Nanobody variants against a TfoX N-terminal domain-containing protein

The target is a TfoX N-terminal domain-containing protein from Planctomycetota.

Target sequence: MAYNEEISSRIFRLLRRRKGLSGKKMFGGFAYLLHGNLCCGVRDDYLILRVGPDAYQQFLQSPHTREFAPAGRVMRGWVVVEQEGFEGEDDLQRLITQAVDFTLSLPPKDAA

Starting nanobody, numbered sequentially along its chain: QGQLVESGGGLVQPGGSLRLSCADAGDISDAYYLAWYRQAPGKERELVARINILGGTNYADFVKGRFTISRDNAKSTLYLQMNSLKPEDTAMYYCARTDYVSSSGPTYRYWGQGTRVTVSA

All structures and binding effects here come from computation rather than measurement.

The starting nanobody is the first working design, and the first mutation is V101Y. In CDR3, Val101 rests against target Glu5 and Ser9 and makes a backbone hydrogen bond to that serine. Basically, V101Y pushes predicted binding downward. The variant cannot be placed reliably on the target, perhaps because the ring is too bulky to sit against the helix. Valine stays.

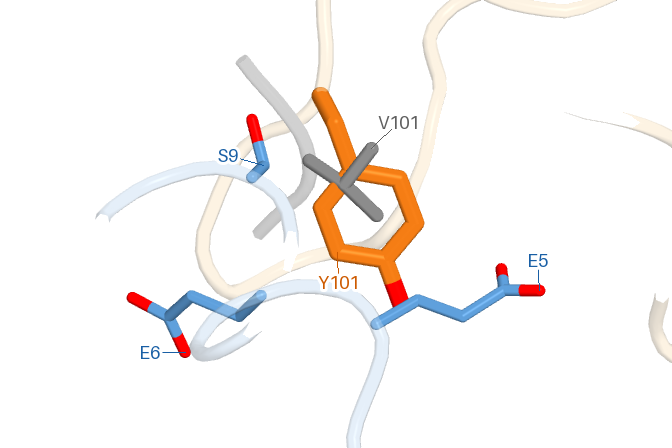
V101Y beside target Glu5, Glu6 and Ser9, with the old side chain gray, the new one orange and target residues blue. Each close-up shows one of several predicted models, with close polar atoms joined by dashes; the text counts only contacts that most of the models share.

I53Y/V101N changes that valine together with CDR2's Ile53, which lies against target Phe12. What the pair does is reduce predicted binding. No dependable pose emerges, and neither mutation can be blamed alone. Both are dropped.

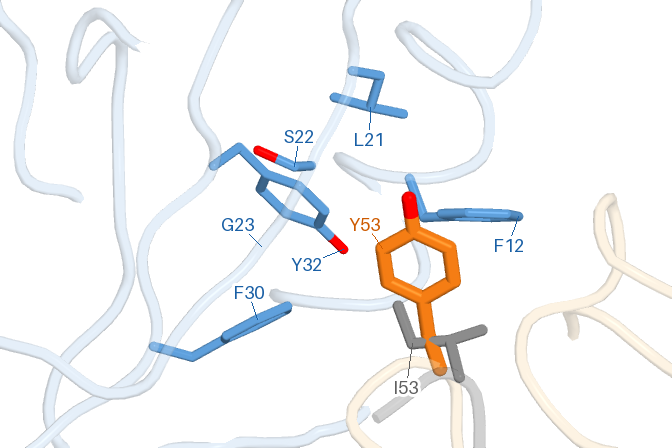
I53Y near target Phe12, Phe30 and Tyr32.

S29W enlarges a CDR1 serine that only grazes target Phe12. It makes modelled binding stronger and joins the working design. The tryptophan also just grazes Phe12, but binder Asn52 gains a hydrogen bond to target Glu5, so the benefit may be indirect.

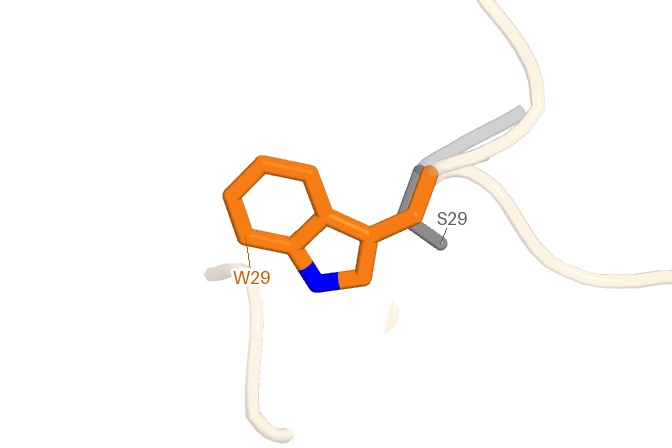
S29W, with no target residue close enough to draw.

Y100H replaces a CDR3 tyrosine lying lightly against target Ser9 and Arg13. In simulations of the complex, this variant is predicted to bind about as favorably as the working design. Histidine settles against Arg13 with no net gain, suggesting that either ring serves here. Tyrosine is retained.

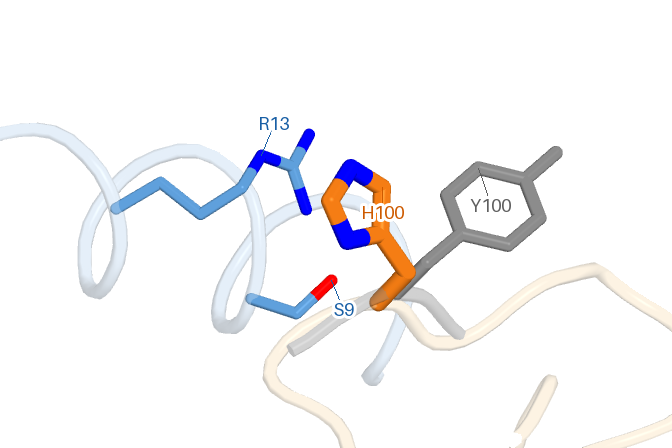
Y100H beside target Ser9 and Arg13.

D30G/L54I alters two loops. Binder Asp30 skims target Phe12, Arg16 and Arg17, while binder Leu54 covers the target's strand residues Gly23, Lys24, Lys25 and Phe30. The pair pushes computed binding upward and is carried forward. Ile54 keeps leucine's partners, Gly30 makes a backbone hydrogen bond to target Arg16, and binder Tyr100 now leans on target Arg13. A more flexible CDR1 or a better-shaped CDR2 side chain could be responsible, but this design cannot separate them.

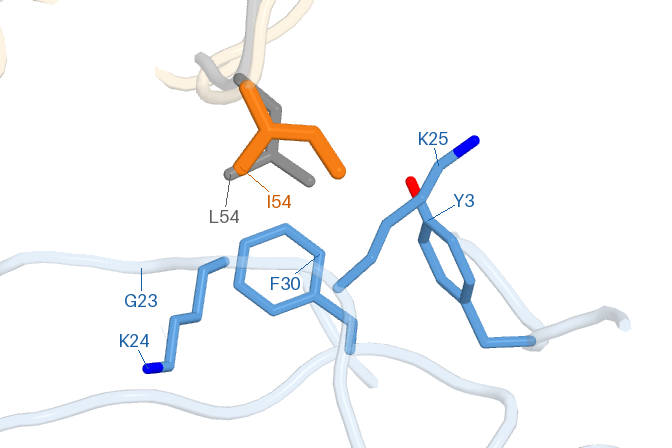
L54I among target Tyr3, Gly23, Lys24, Lys25 and Phe30.

Y32R replaces a CDR1 tyrosine that lies along target Glu5, Ser8, Ser9 and Phe12, hydrogen bonding to the first two. What Y32R does, basically, is sharply reduce predicted binding, and it is discarded. Its pose is uncertain. Arginine could in principle pair with glutamate, but probably cannot replace a flat ring fitted against the helix.

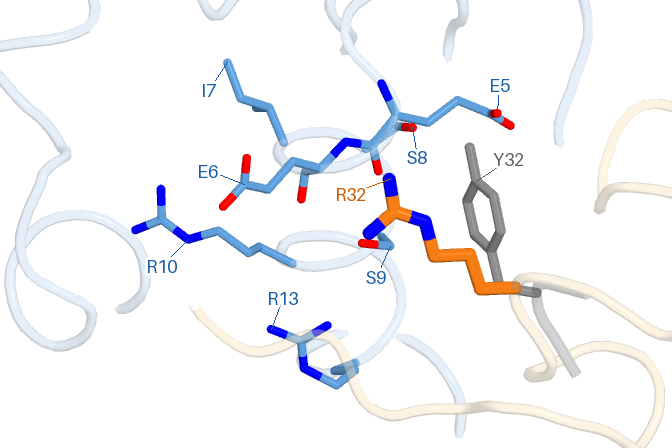
Y32R laid onto the earlier pose, near target Glu5, Ser8 and Ser9.

N52S shortens the CDR2 asparagine that hydrogen bonds to target Glu5. It makes expected binding much weaker, so asparagine stays. The model gives no trustworthy placement, though serine may simply be too short to reach the carboxylate.

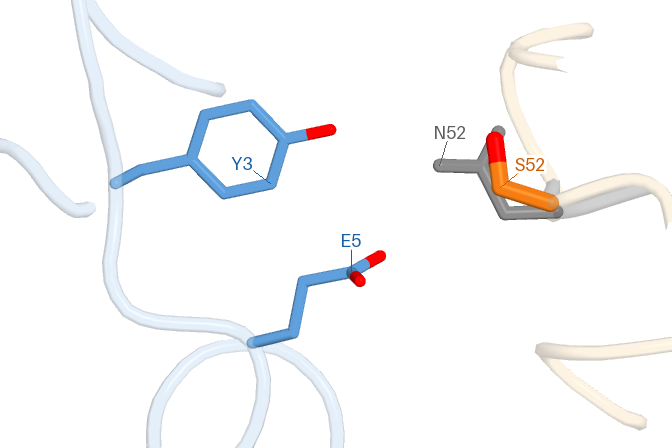
N52S laid onto the earlier pose, near target Tyr3 and Glu5.

Y32N puts a small amide in place of the binder tyrosine that spans the target helix from Glu5 to Phe12. In simulations, the variant is predicted to bind far less favorably than the working design, and it is set aside. Again the pose is unresolved. Taken with arginine, this suggests that hydrogen bonding ability is insufficient without tyrosine's shape.

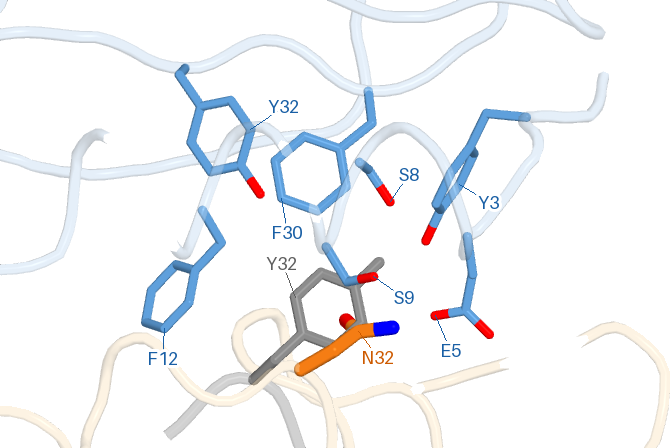
Y32N laid onto the earlier pose, near target Glu5, Ser8, Ser9 and Phe12.

W29S restores the binder's original serine where tryptophan brushes target Phe12. Basically, W29S pushes predicted binding upward, and it is adopted. The serine has no steady target contact. Both directions of this swap have now been favored, with D30G/L54I added in between; that background may matter, but the contacts do not explain the reversal.

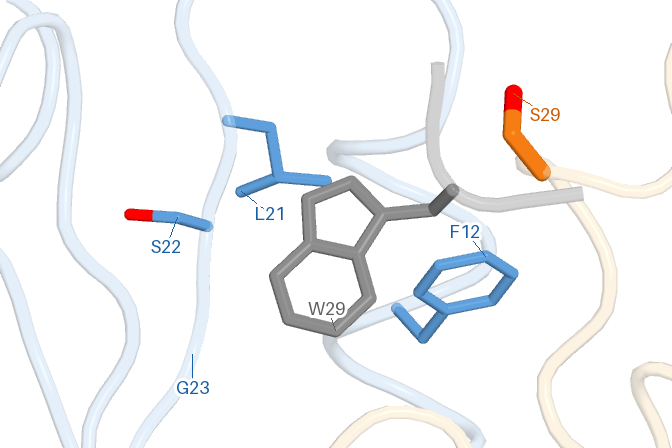
W29S near target Phe12, Leu21, Ser22 and Gly23.

S103K adds a positive charge where a CDR3 serine lightly meets target Glu6. What it does is leave computed binding about as it was, and serine remains. Lysine makes equally marginal contact, a reminder that nearby opposite charges need not form a useful salt bridge.

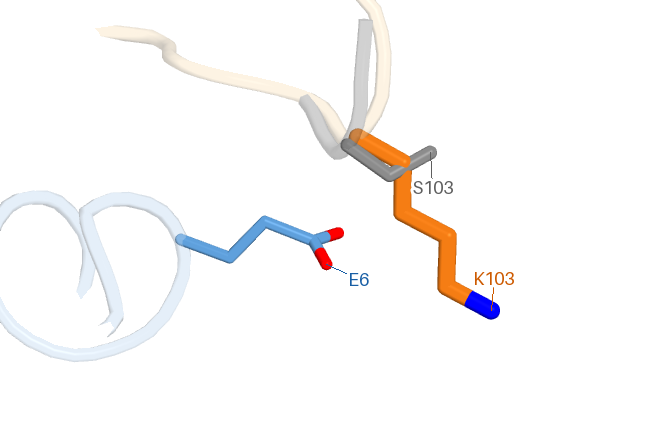
S103K beside target Glu6.

D99V removes a CDR3 aspartate that forms a salt bridge with target Arg16, sits against target Phe12 and Arg13, and makes a backbone hydrogen bond to the latter. The mutation makes predicted binding much weaker and is rejected. No reliable pose results. The likely cost is losing a negative charge beside two arginines.

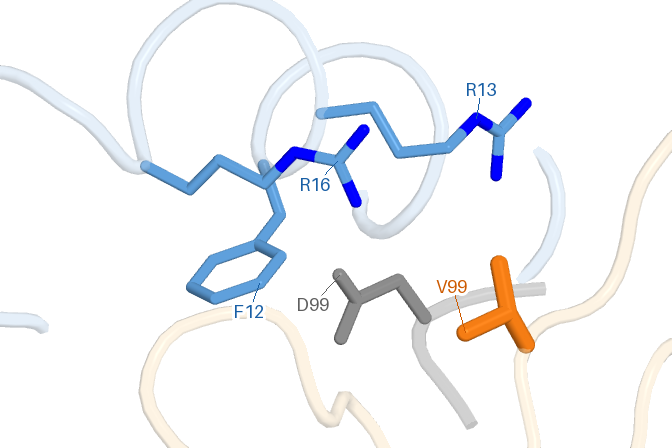
D99V laid onto the earlier pose, near target Phe12, Arg13 and Arg16.

I54F introduces a ring where binder Ile54 covers target Gly23, Lys24, Lys25 and Phe30. The simulated variant is expected to bind far less favorably than the working design, which keeps isoleucine. Phenylalanine contacts target Gly23, Phe30 and Tyr32 but leaves both lysines. Meanwhile, the binder's own Tyr32 loses packing against target Glu5 and Phe30, and binder Ile53 also loses Phe30. The ring seems to unseat its neighbors.

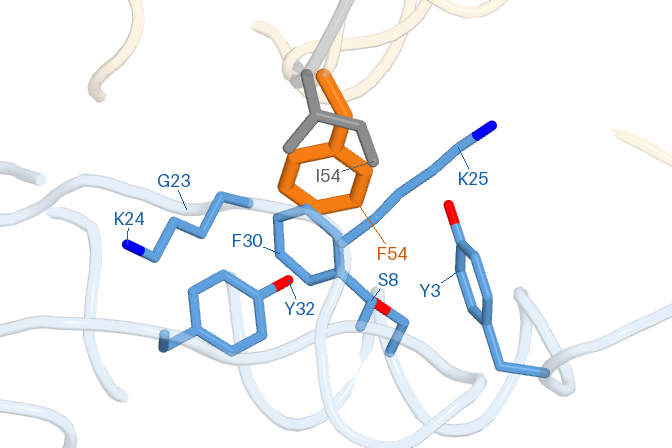
I54F among target Gly23, Lys24, Lys25, Phe30 and Tyr32.

V101K puts a long, charged side chain where the binder's valine meets target Glu5 and Ser9. It pushes modelled binding steeply downward and is dropped. The placement is uncertain, but alongside V101Y, the result suggests that compactness matters here even with glutamates nearby.

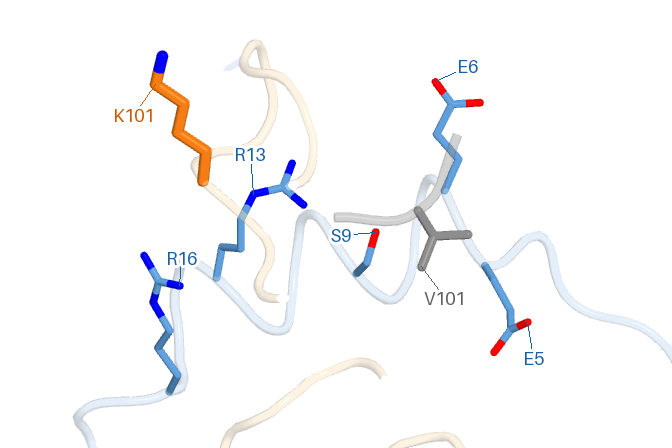
V101K laid onto the earlier pose, near target Glu5, Glu6 and Ser9.

G30Y/Y33R changes two CDR1 residues: Gly30, now only skimming target Phe12, and Tyr33, which presses against target Glu5 and hydrogen bonds to it. What the pair does is greatly reduce predicted binding, so neither is kept. The pose is unresolved. Lost flexibility at position 30, the lost ring at 33, or both could be responsible.

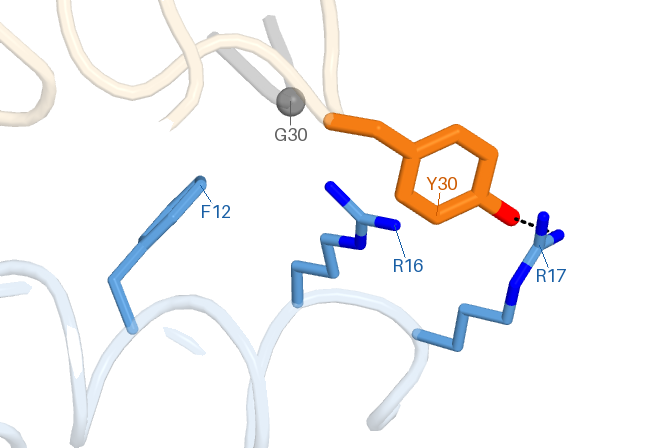
G30Y near target Phe12, Arg16 and Arg17.

S103H replaces the binder serine at the edge of target Glu6. It makes computed binding weaker, and serine stays. Histidine only brushes that glutamate, as serine and lysine do, so the contacts leave the decline unexplained.

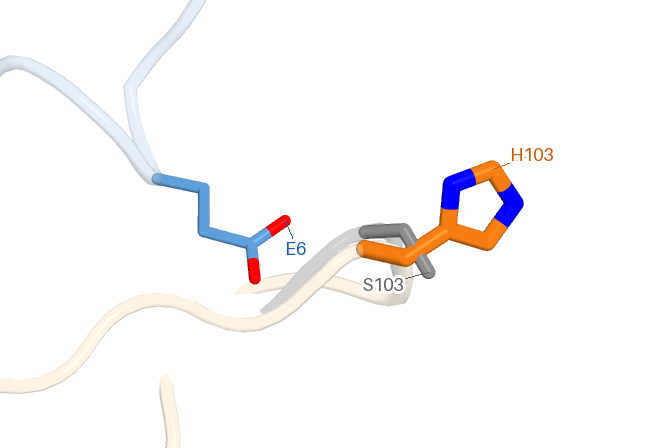
S103H beside target Glu6.

I54G removes the binder side chain covering target Gly23 through Lys25 and Phe30. In simulations, this variant is predicted to bind less favorably than the working design, and it is set aside. Glycine retains only a faint contact with Phe30, and binder Tyr32 loses its packing there too. The strand surface is probably left underfilled.

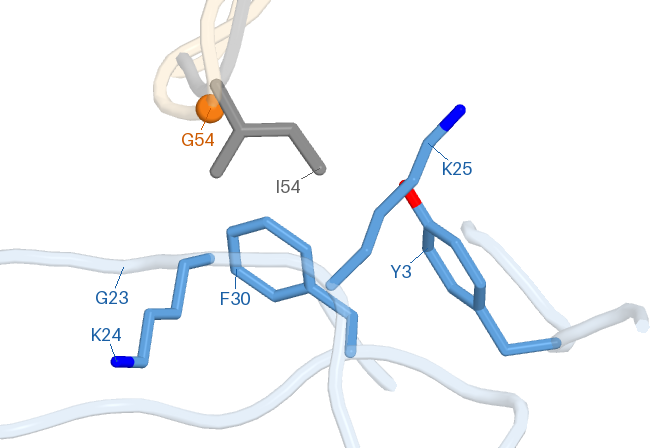
I54G near target Gly23, Lys24, Lys25 and Phe30.

I54H exchanges the same isoleucine, on the same strand patch, for a polar ring. Basically, it pushes predicted binding far downward, and isoleucine remains. Histidine hydrogen bonds to target Tyr3 and rests against it, Lys25 and Phe30, but gives up Gly23 and Lys24. Binder Tyr32 again loses target Phe30. An ill-fitting ring apparently costs more here than having no side chain.

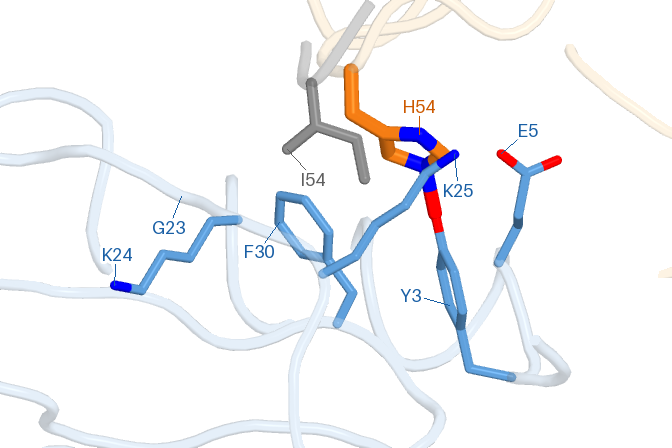
I54H among target Tyr3, Gly23, Lys24, Lys25 and Phe30.

I53L moves the branch point of a CDR2 side chain nestled against target Phe12 and Phe30. What I53L does is boost predicted binding, and it enters the working design. Leucine keeps both partners, while binder Ile54 gains contact with target Tyr3. The new shape may let the loop seat more snugly.

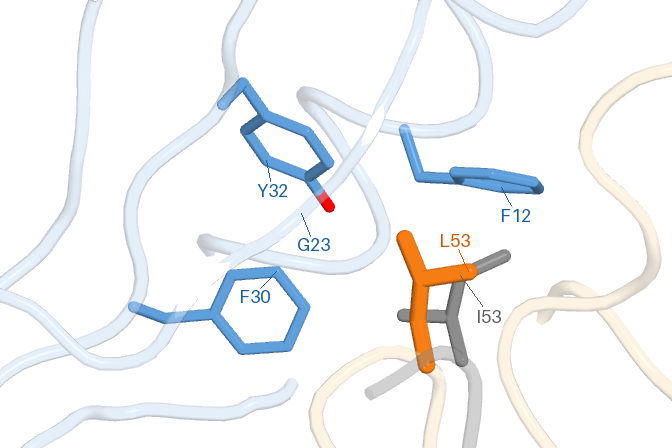
I53L among target Phe12, Gly23, Phe30 and Tyr32.

The best design overall carries D30G/I53L/L54I and is predicted, with a confidently modelled interface, to bind far better than the start.

Final sequence: QGQLVESGGGLVQPGGSLRLSCADAGDISGAYYLAWYRQAPGKERELVARINLIGGTNYADFVKGRFTISRDNAKSTLYLQMNSLKPEDTAMYYCARTDYVSSSGPTYRYWGQGTRVTVSA

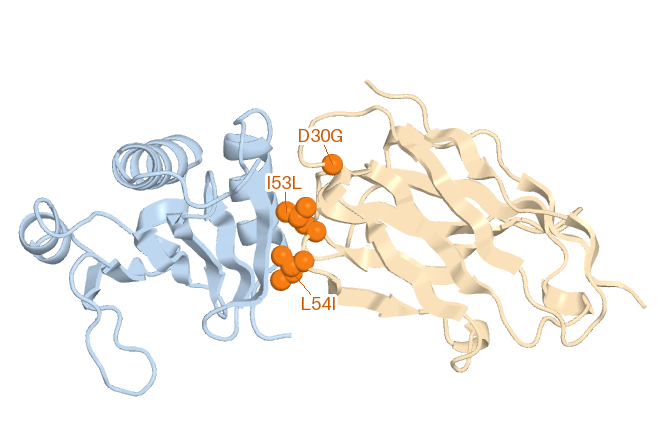
The final complex, with the target pale blue, the binder pale orange and side chains that differ from the start as orange spheres.

Against this target, the predictions favor polar anchors along the helix with aliphatic packing beside them. Binder Tyr32, Tyr33 and Asn52 all hydrogen bond to target Glu5, and the Tyr32 ring also reaches target Phe12 and Phe30. In CDR3, they favor an acidic Asp99 facing target Arg13 and Arg16, and a compact Val101 against target Glu5 and Ser9. In CDR2, they favor medium, branched hydrophobic side chains: Leu53 on the two target phenylalanines and Ile54 across the strands.

Elsewhere on the binder, position 100 accepts tyrosine or histidine, and 103 accepts serine or lysine but fares worse with histidine. The evidence for Ser29 is mixed, and Gly30 is never tested alone. The predictions argue against rings or glycine at 54, large side chains at 101, shortening Asn52, and giving up the Tyr32 ring or the Asp99 charge. None of the designs that add arginine or lysine near the target's glutamates improves predicted binding.